The target was the bifunctional transcriptional activator/DNA repair enzyme AdaA, from Gammaproteobacteria.

Target sequence: MTTNQKFKKLSAGRGYIADNYQVPLSLSGIAKHSNMSPYYFLRAFKDTFGETPNEFLIRLRVEKAKKMLIMENLSVSEICERVGYISLGSFSSLFLKQTGMAPTLYRRKLWALSTEAYCFPSQAIPACYAYHFLGKLAS

Starting minibinder sequence: MAEYEKEAKARLDFAAKNLKNLNSDNAFDVYFALVFLFKIYKLYKDEKIKKKLLKYLKKFQKKLKKKHSDFVKSIVKMMIKDLE

Binding was never measured, and every structure and outcome described here is a computational prediction.

## Trial 1: M79Y

Met79, in the binder's fourth helix, had no consistent contact with the target. The M79Y variant was predicted to bind better and became the parent sequence. Tyr79 hydrogen-bonded to the backbone of target Ser114, while binder Phe38 and Lys42 gained contacts with target Ala117 and Tyr118, respectively. The rigid ring probably held its hydroxyl within reach of the target backbone.

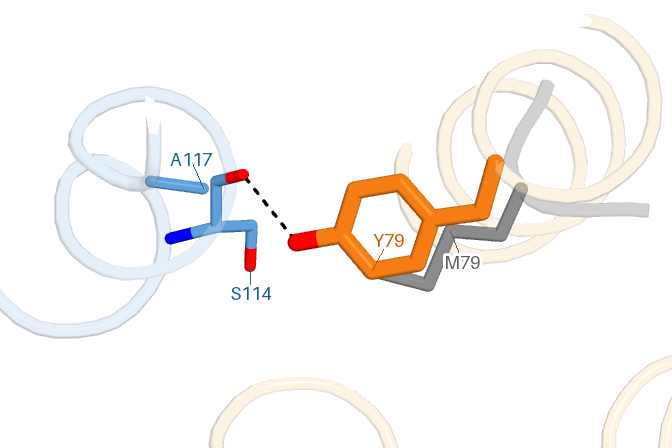
M79Y near target Ser114 and Ala117, with the old side chain gray, the new one orange and target residues blue. Dashes in these pictures mark polar contacts in a single prediction; the text goes by what most predictions agree on, which may be fewer bonds.

## Trial 2: S69T

Ser69, in a binder loop, lay against target Met71 and Glu72 and shared a backbone hydrogen bond with that methionine. S69T was predicted to weaken binding severely and was discarded. No reliable binding arrangement emerged. Threonine retains the hydroxyl, so its added methyl group may have crowded this close approach between the backbones.

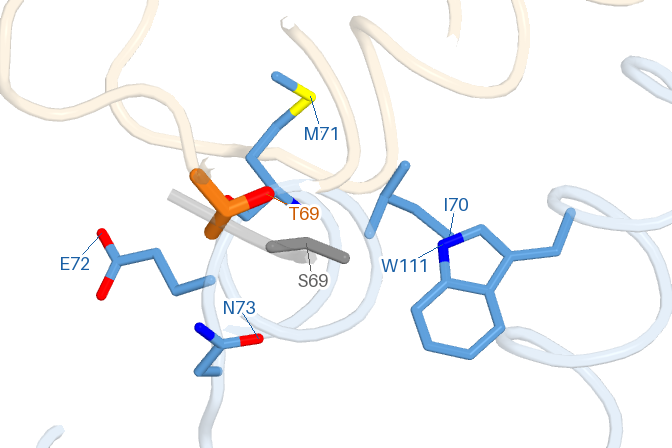
S69T overlaid on the parent pose, with target Ile70, Met71, Glu72, Asn73 and Trp111.

## Trial 3: Y44W and Y79K

Binder Tyr44, in the second helix, hydrogen-bonded to the backbones of target Ile125 and Ala127 and rested against both, along with Pro126 and Ala130. Binder Tyr79 bonded to target Ser114. Together, Y44W and Y79K were predicted to weaken binding greatly, and neither was kept. The binder could not be placed with confidence. Both substitutions removed a hydroxyl, but their effects could not be separated.

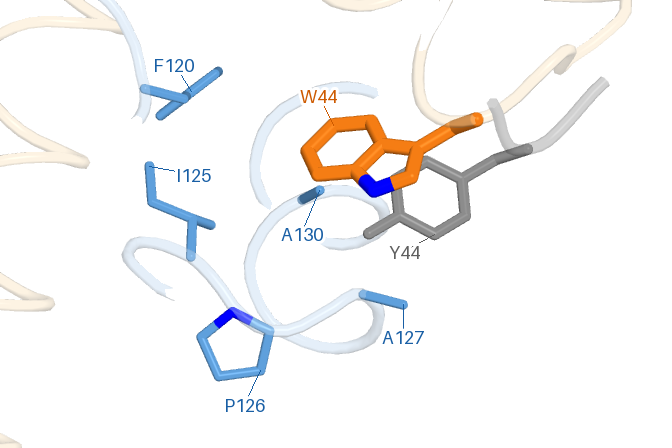
Y44W with target Phe120, Ile125, Pro126, Ala127 and Ala130.

## Trial 4: R11Y and F28W

Arg11, in the binder's first helix, hydrogen-bonded to the backbones of target Gln123 and Ala124. Phe28, in its second helix, contacted target Lys67, Ile70 and Met71. The variant carrying R11Y and F28W was predicted to bind far worse and was dropped. Its position on the target was uncertain. Tryptophan may have been too bulky, although losing the arginine could also have contributed.

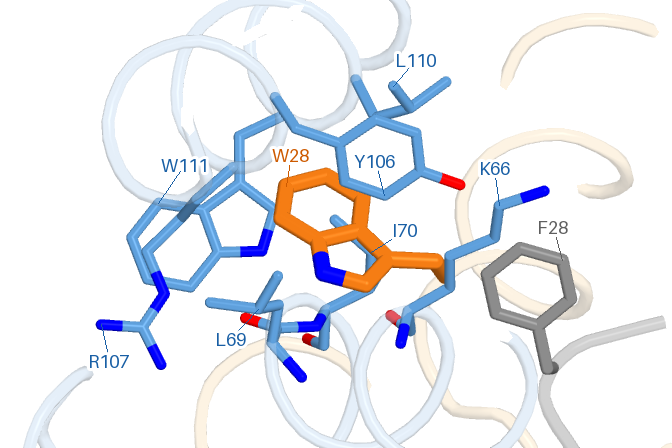
F28W overlaid on the parent pose, with target Lys66, Leu69, Ile70, Tyr106, Arg107, Leu110 and Trp111.

## Trial 5: K39R

Lys39, in the binder's second helix, touched target Ala117 and hydrogen-bonded to the backbone of target Leu113. K39R was predicted to weaken binding sharply, so lysine stayed. The model gave no dependable complex. Since the positive charge was preserved, arginine's broad, flat end group may have fitted poorly where a compact amine had served.

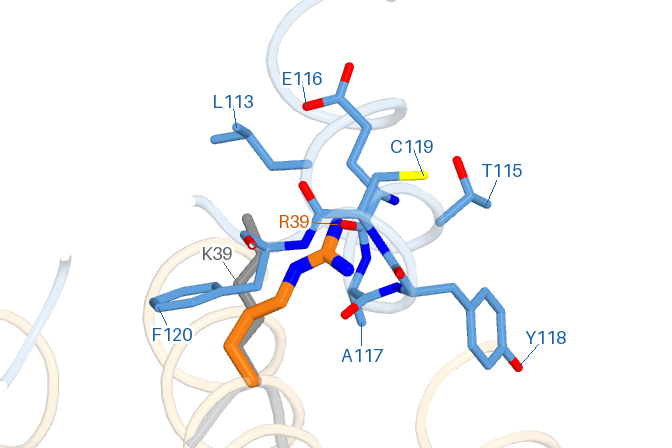
K39R overlaid on the parent pose, with target Leu113 and Thr115 through Phe120.

## Trial 6: Y79H

Y79H replaced the binder tyrosine that bonded to the backbone of target Ser114. The variant was predicted to bind much worse and was set aside. It adopted no convincing pose. Histidine was probably too short to make the same bond, but that was an incomplete explanation, because the starting methionine had also lacked it.

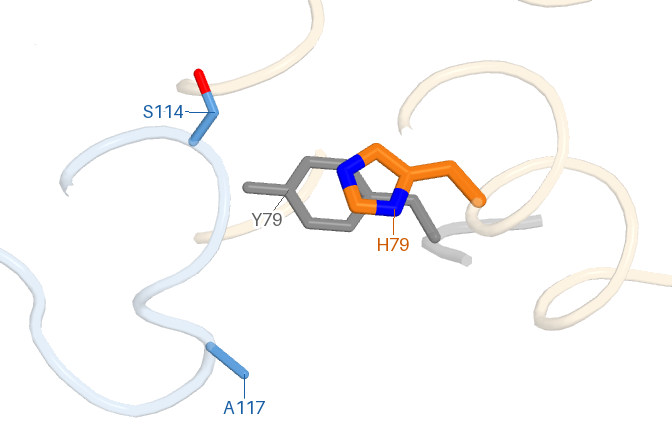
Y79H beside target Ser114 and Ala117.

## Trial 7: N26H

Asn26, at the start of the binder's second helix, rested against target Lys67. N26H was predicted to strengthen binding and was carried forward. His26 made no lasting target contact, but the binder shifted. Its Asp25 gained a salt bridge to target Lys64 and a backbone hydrogen bond to target Lys67. Binder Phe32 took over target Phe133 from binder Ala15 and Leu19, and binder Leu12 left target Tyr129. The benefit probably came from this repositioning.

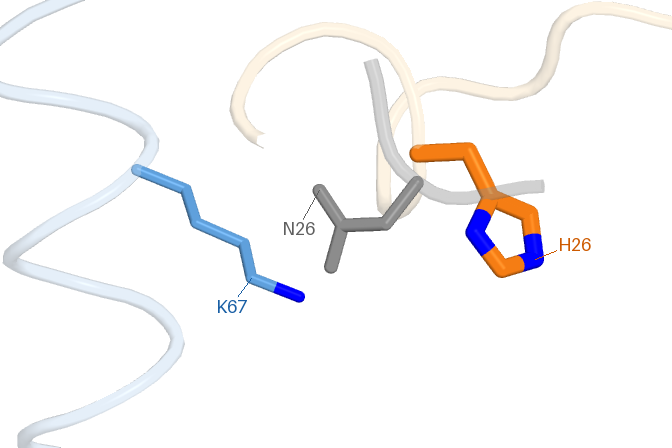
N26H beside target Lys67.

## Trial 8: F28A

Binder Phe28 now touched target Leu110 as well as Lys67, Ile70 and Met71. With F28A, the design was predicted to bind far worse, and the parent sequence was retained. No trustworthy pose was found. A lone methyl group probably left too much of this largely hydrophobic patch uncovered.

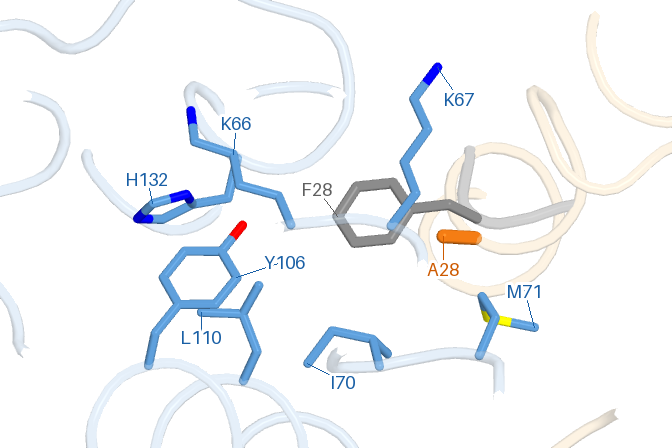
F28A overlaid on the parent pose, with target residues including Lys67, Ile70, Met71 and Leu110.

## Trial 9: D25S

Asp25, in a binder loop, paired with target Lys64 through its charge and with target Lys67 through its backbone. D25S was predicted to leave binding about the same and was not adopted. Serine kept the backbone hydrogen bond but lost the salt bridge. That charge pair apparently added little, as is common where water competes for charged groups.

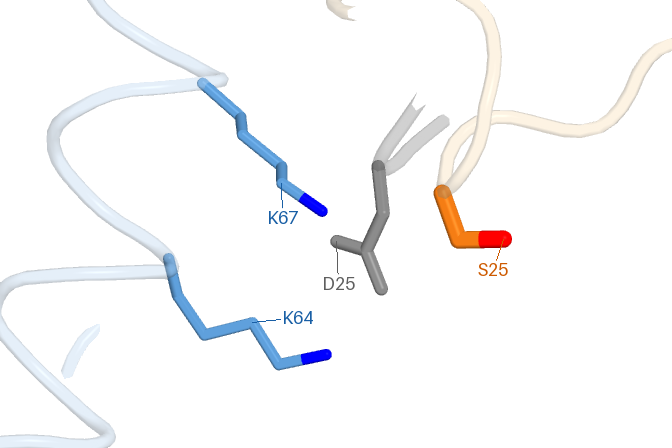
D25S with target Lys64 and Lys67.

## Trial 10: F28V

F28V put a smaller, branched side chain in place of the binder ring that contacted target Lys67, Ile70, Met71 and Leu110. The variant was predicted to bind better and became the parent sequence. Val28 kept the first three contacts and exchanged Leu110 for target Phe133, while binder Lys39 lost a hydrogen bond to the backbone of target Phe120. Valine plausibly supplied the hydrophobic bulk that alanine lacked while fitting more easily than phenylalanine.

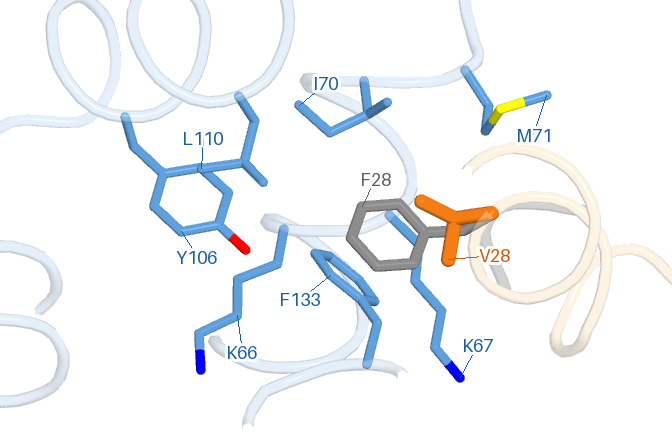
F28V with target residues including Lys67, Ile70, Met71, Leu110 and Phe133.

## Trial 11: L22F and H26N

Neither Leu22, in a binder loop, nor nearby His26 had a stable target contact. L22F, combined with the reversion H26N, was predicted to strengthen binding, and both entered the parent sequence. The new residues also made no stable contact, but binder Ala27 met target Met71, and the backbone of binder Lys66 hydrogen-bonded to target Asn73. The effect seemed indirect and could not be assigned to either substitution alone.

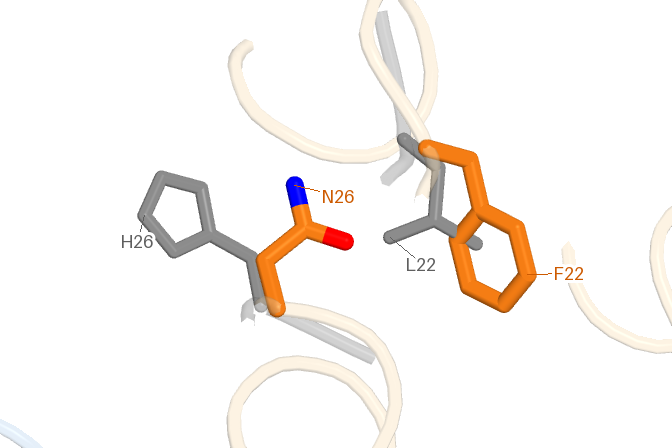
L22F and H26N, with no target residue near enough to be drawn.

## Trial 12: S69W

Binder Ser69 still touched target Met71 and Glu72, bonding backbone to backbone with the former. S69W was predicted to weaken binding greatly and was rejected. Trp69 preserved those contacts and added a hydrogen bond to target Glu72. However, binder Val28, Tyr31 and Lys66 lost their respective contacts with target Phe133, Met71 and Asn73. Taken with S69T, this suggested that extra bulk here disturbed the surrounding interface.

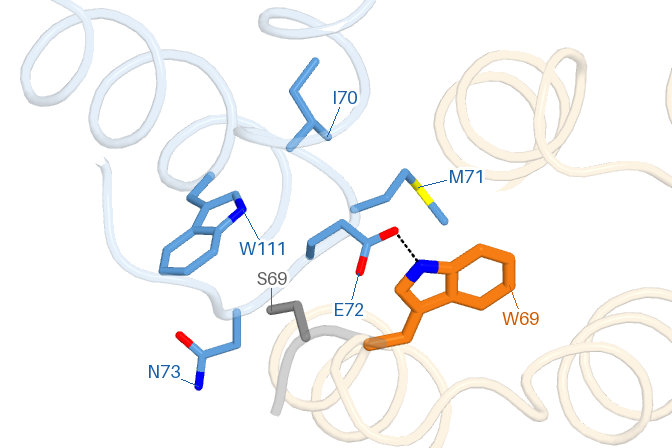
S69W with target Ile70, Met71, Glu72, Asn73 and Trp111.

## Trial 13: A10L

Ala10, in the binder's first helix, only grazed target Leu137 and Ala138. The A10L variant was predicted to bind about as well as the parent sequence and was not kept. Leucine made the same marginal contacts, probably lying too far out to bury much surface. A salt bridge appeared between binder Asp29 and target Lys136, without evident benefit.

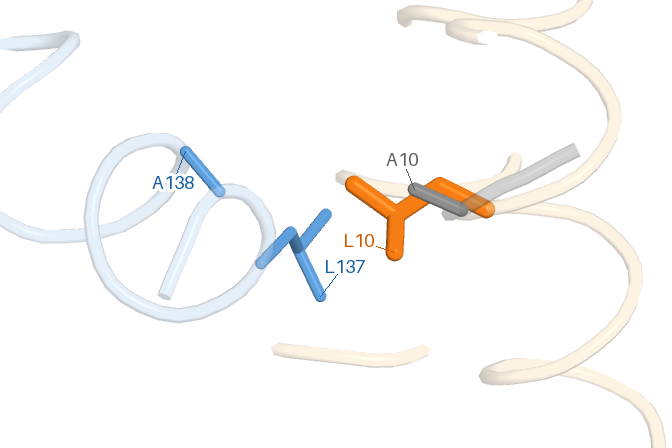
A10L near target Leu137 and Ala138.

## Trial 14: R11N

By this stage, binder Arg11 merely brushed target Leu134 and Leu137. R11N was predicted to have little effect on binding, and arginine was retained. Asn11 had no persistent target contact, while binder Tyr31 gained one with target Ile70. Position 11 appeared to have become peripheral.

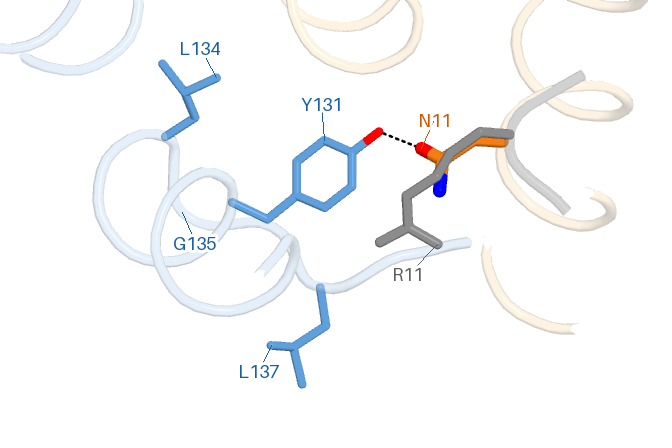
R11N with target Tyr131, Leu134, Gly135 and Leu137.

## Trial 15: K42R

Lys42, in the binder's second helix, leaned on target Pro121. Predicted binding was essentially unchanged by K42R, which was not carried forward. Arg42 kept that contact and added a hydrogen bond to the backbone of target Tyr118. The new bond may only have repaid the cost of displacing water from the two partners.

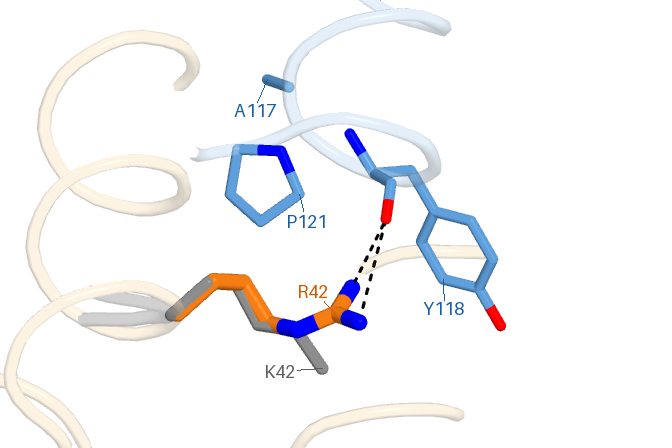
K42R with target Ala117, Tyr118 and Pro121.

## Trial 16: V28F and F71H

Binder Val28 contacted target Lys67, Ile70, Met71 and Phe133, while Phe71, in the binder's fourth helix, lay against target Trp111 and Thr115. With V28F and F71H, the design was predicted to bind worse, so the parent sequence stood.

Phe28 traded target Phe133 for Leu110. His71 stayed against target Trp111 and hydrogen-bonded to its backbone, but left Thr115. Binder Phe32 lost target Leu113 and Phe133, and binder Asp25 lost a salt bridge to target Lys67, although binder Tyr31 and Lys39 gained contacts. Poorer hydrophobic packing was a plausible cause. The result agreed with the earlier preference for valine, but the histidine's share remained unknown.

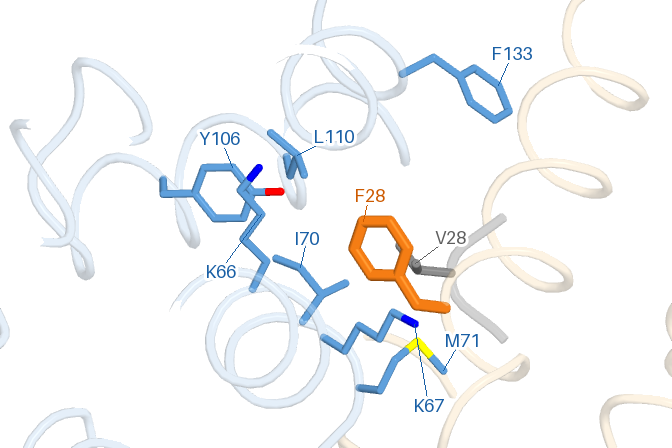
V28F with target residues including Lys67, Ile70, Met71, Leu110 and Phe133.

## Trial 17: R11K

R11K preserved the charge of binder Arg11, which lay at the fringe of target Leu134 and Leu137. The variant was predicted to bind much as before and was not adopted. Lys11 made no regular target contact, again suggesting a peripheral position. Binder Val28 and Phe32 both lost target Phe133, so those contacts were perhaps dispensable.

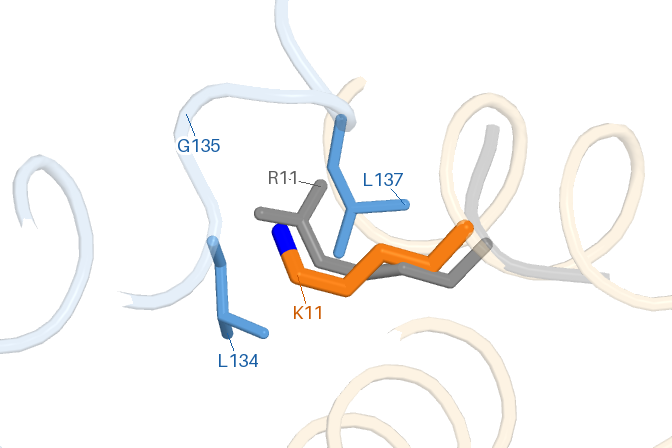
R11K near target Leu134, Gly135 and Leu137.

## Trial 18: K67Q

The binder's own Lys67, in the loop before its fourth helix, bonded backbone to backbone with target Asn73. K67Q was predicted neither to strengthen nor to weaken binding appreciably, and lysine stayed. Gln67 made the same hydrogen bond, presumably because it did not involve the side chain.

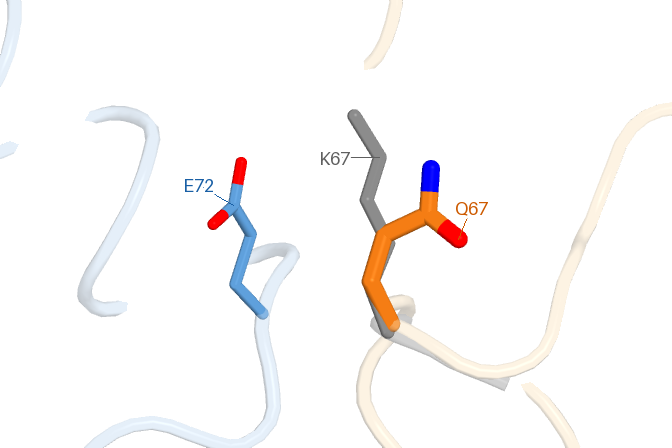
K67Q beside target Glu72.

## What the predictions favored

The best design came from trial 11. It differed from the start by L22F, F28V and M79Y and was predicted to bind far better, with a confidently modelled interface.

Final sequence: MAEYEKEAKARLDFAAKNLKNFNSDNAVDVYFALVFLFKIYKLYKDEKIKKKLLKYLKKFQKKLKKKHSDFVKSIVKMYIKDLE

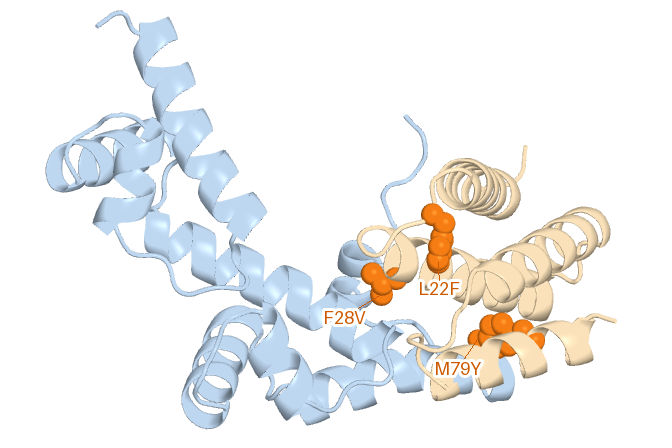
The final complex, with the target pale blue, the binder pale orange and side chains that differ from the start as orange spheres.

The predictions favored an interface carried by the binder's second and fourth helices and the loop before the fourth. At binder position 28, a medium-sized hydrophobic side chain best suited the patch around target Ile70 and Met71. At position 79, tyrosine reached the backbone of target Ser114 and lay against Tyr118. A small serine at position 69 suited the loop's close approach to target Met71 through Asn73, and lysine was preferred to arginine at position 39. Binder Tyr31, Phe32, Phe38 and Phe71 supplied aromatic packing, although none was tested alone.

The predictions argued against enlarging binder Ser69, shrinking position 28 to alanine, or placing arginine at 39 or histidine at 79. Tryptophan at 28 or 44 and histidine at 71 were suspect, but appeared only in paired substitutions. Binder positions 10, 11, 25, 42 and 67 tolerated the single substitutions tried, and an extra hydrogen bond or salt bridge was not in itself enough to improve predicted binding.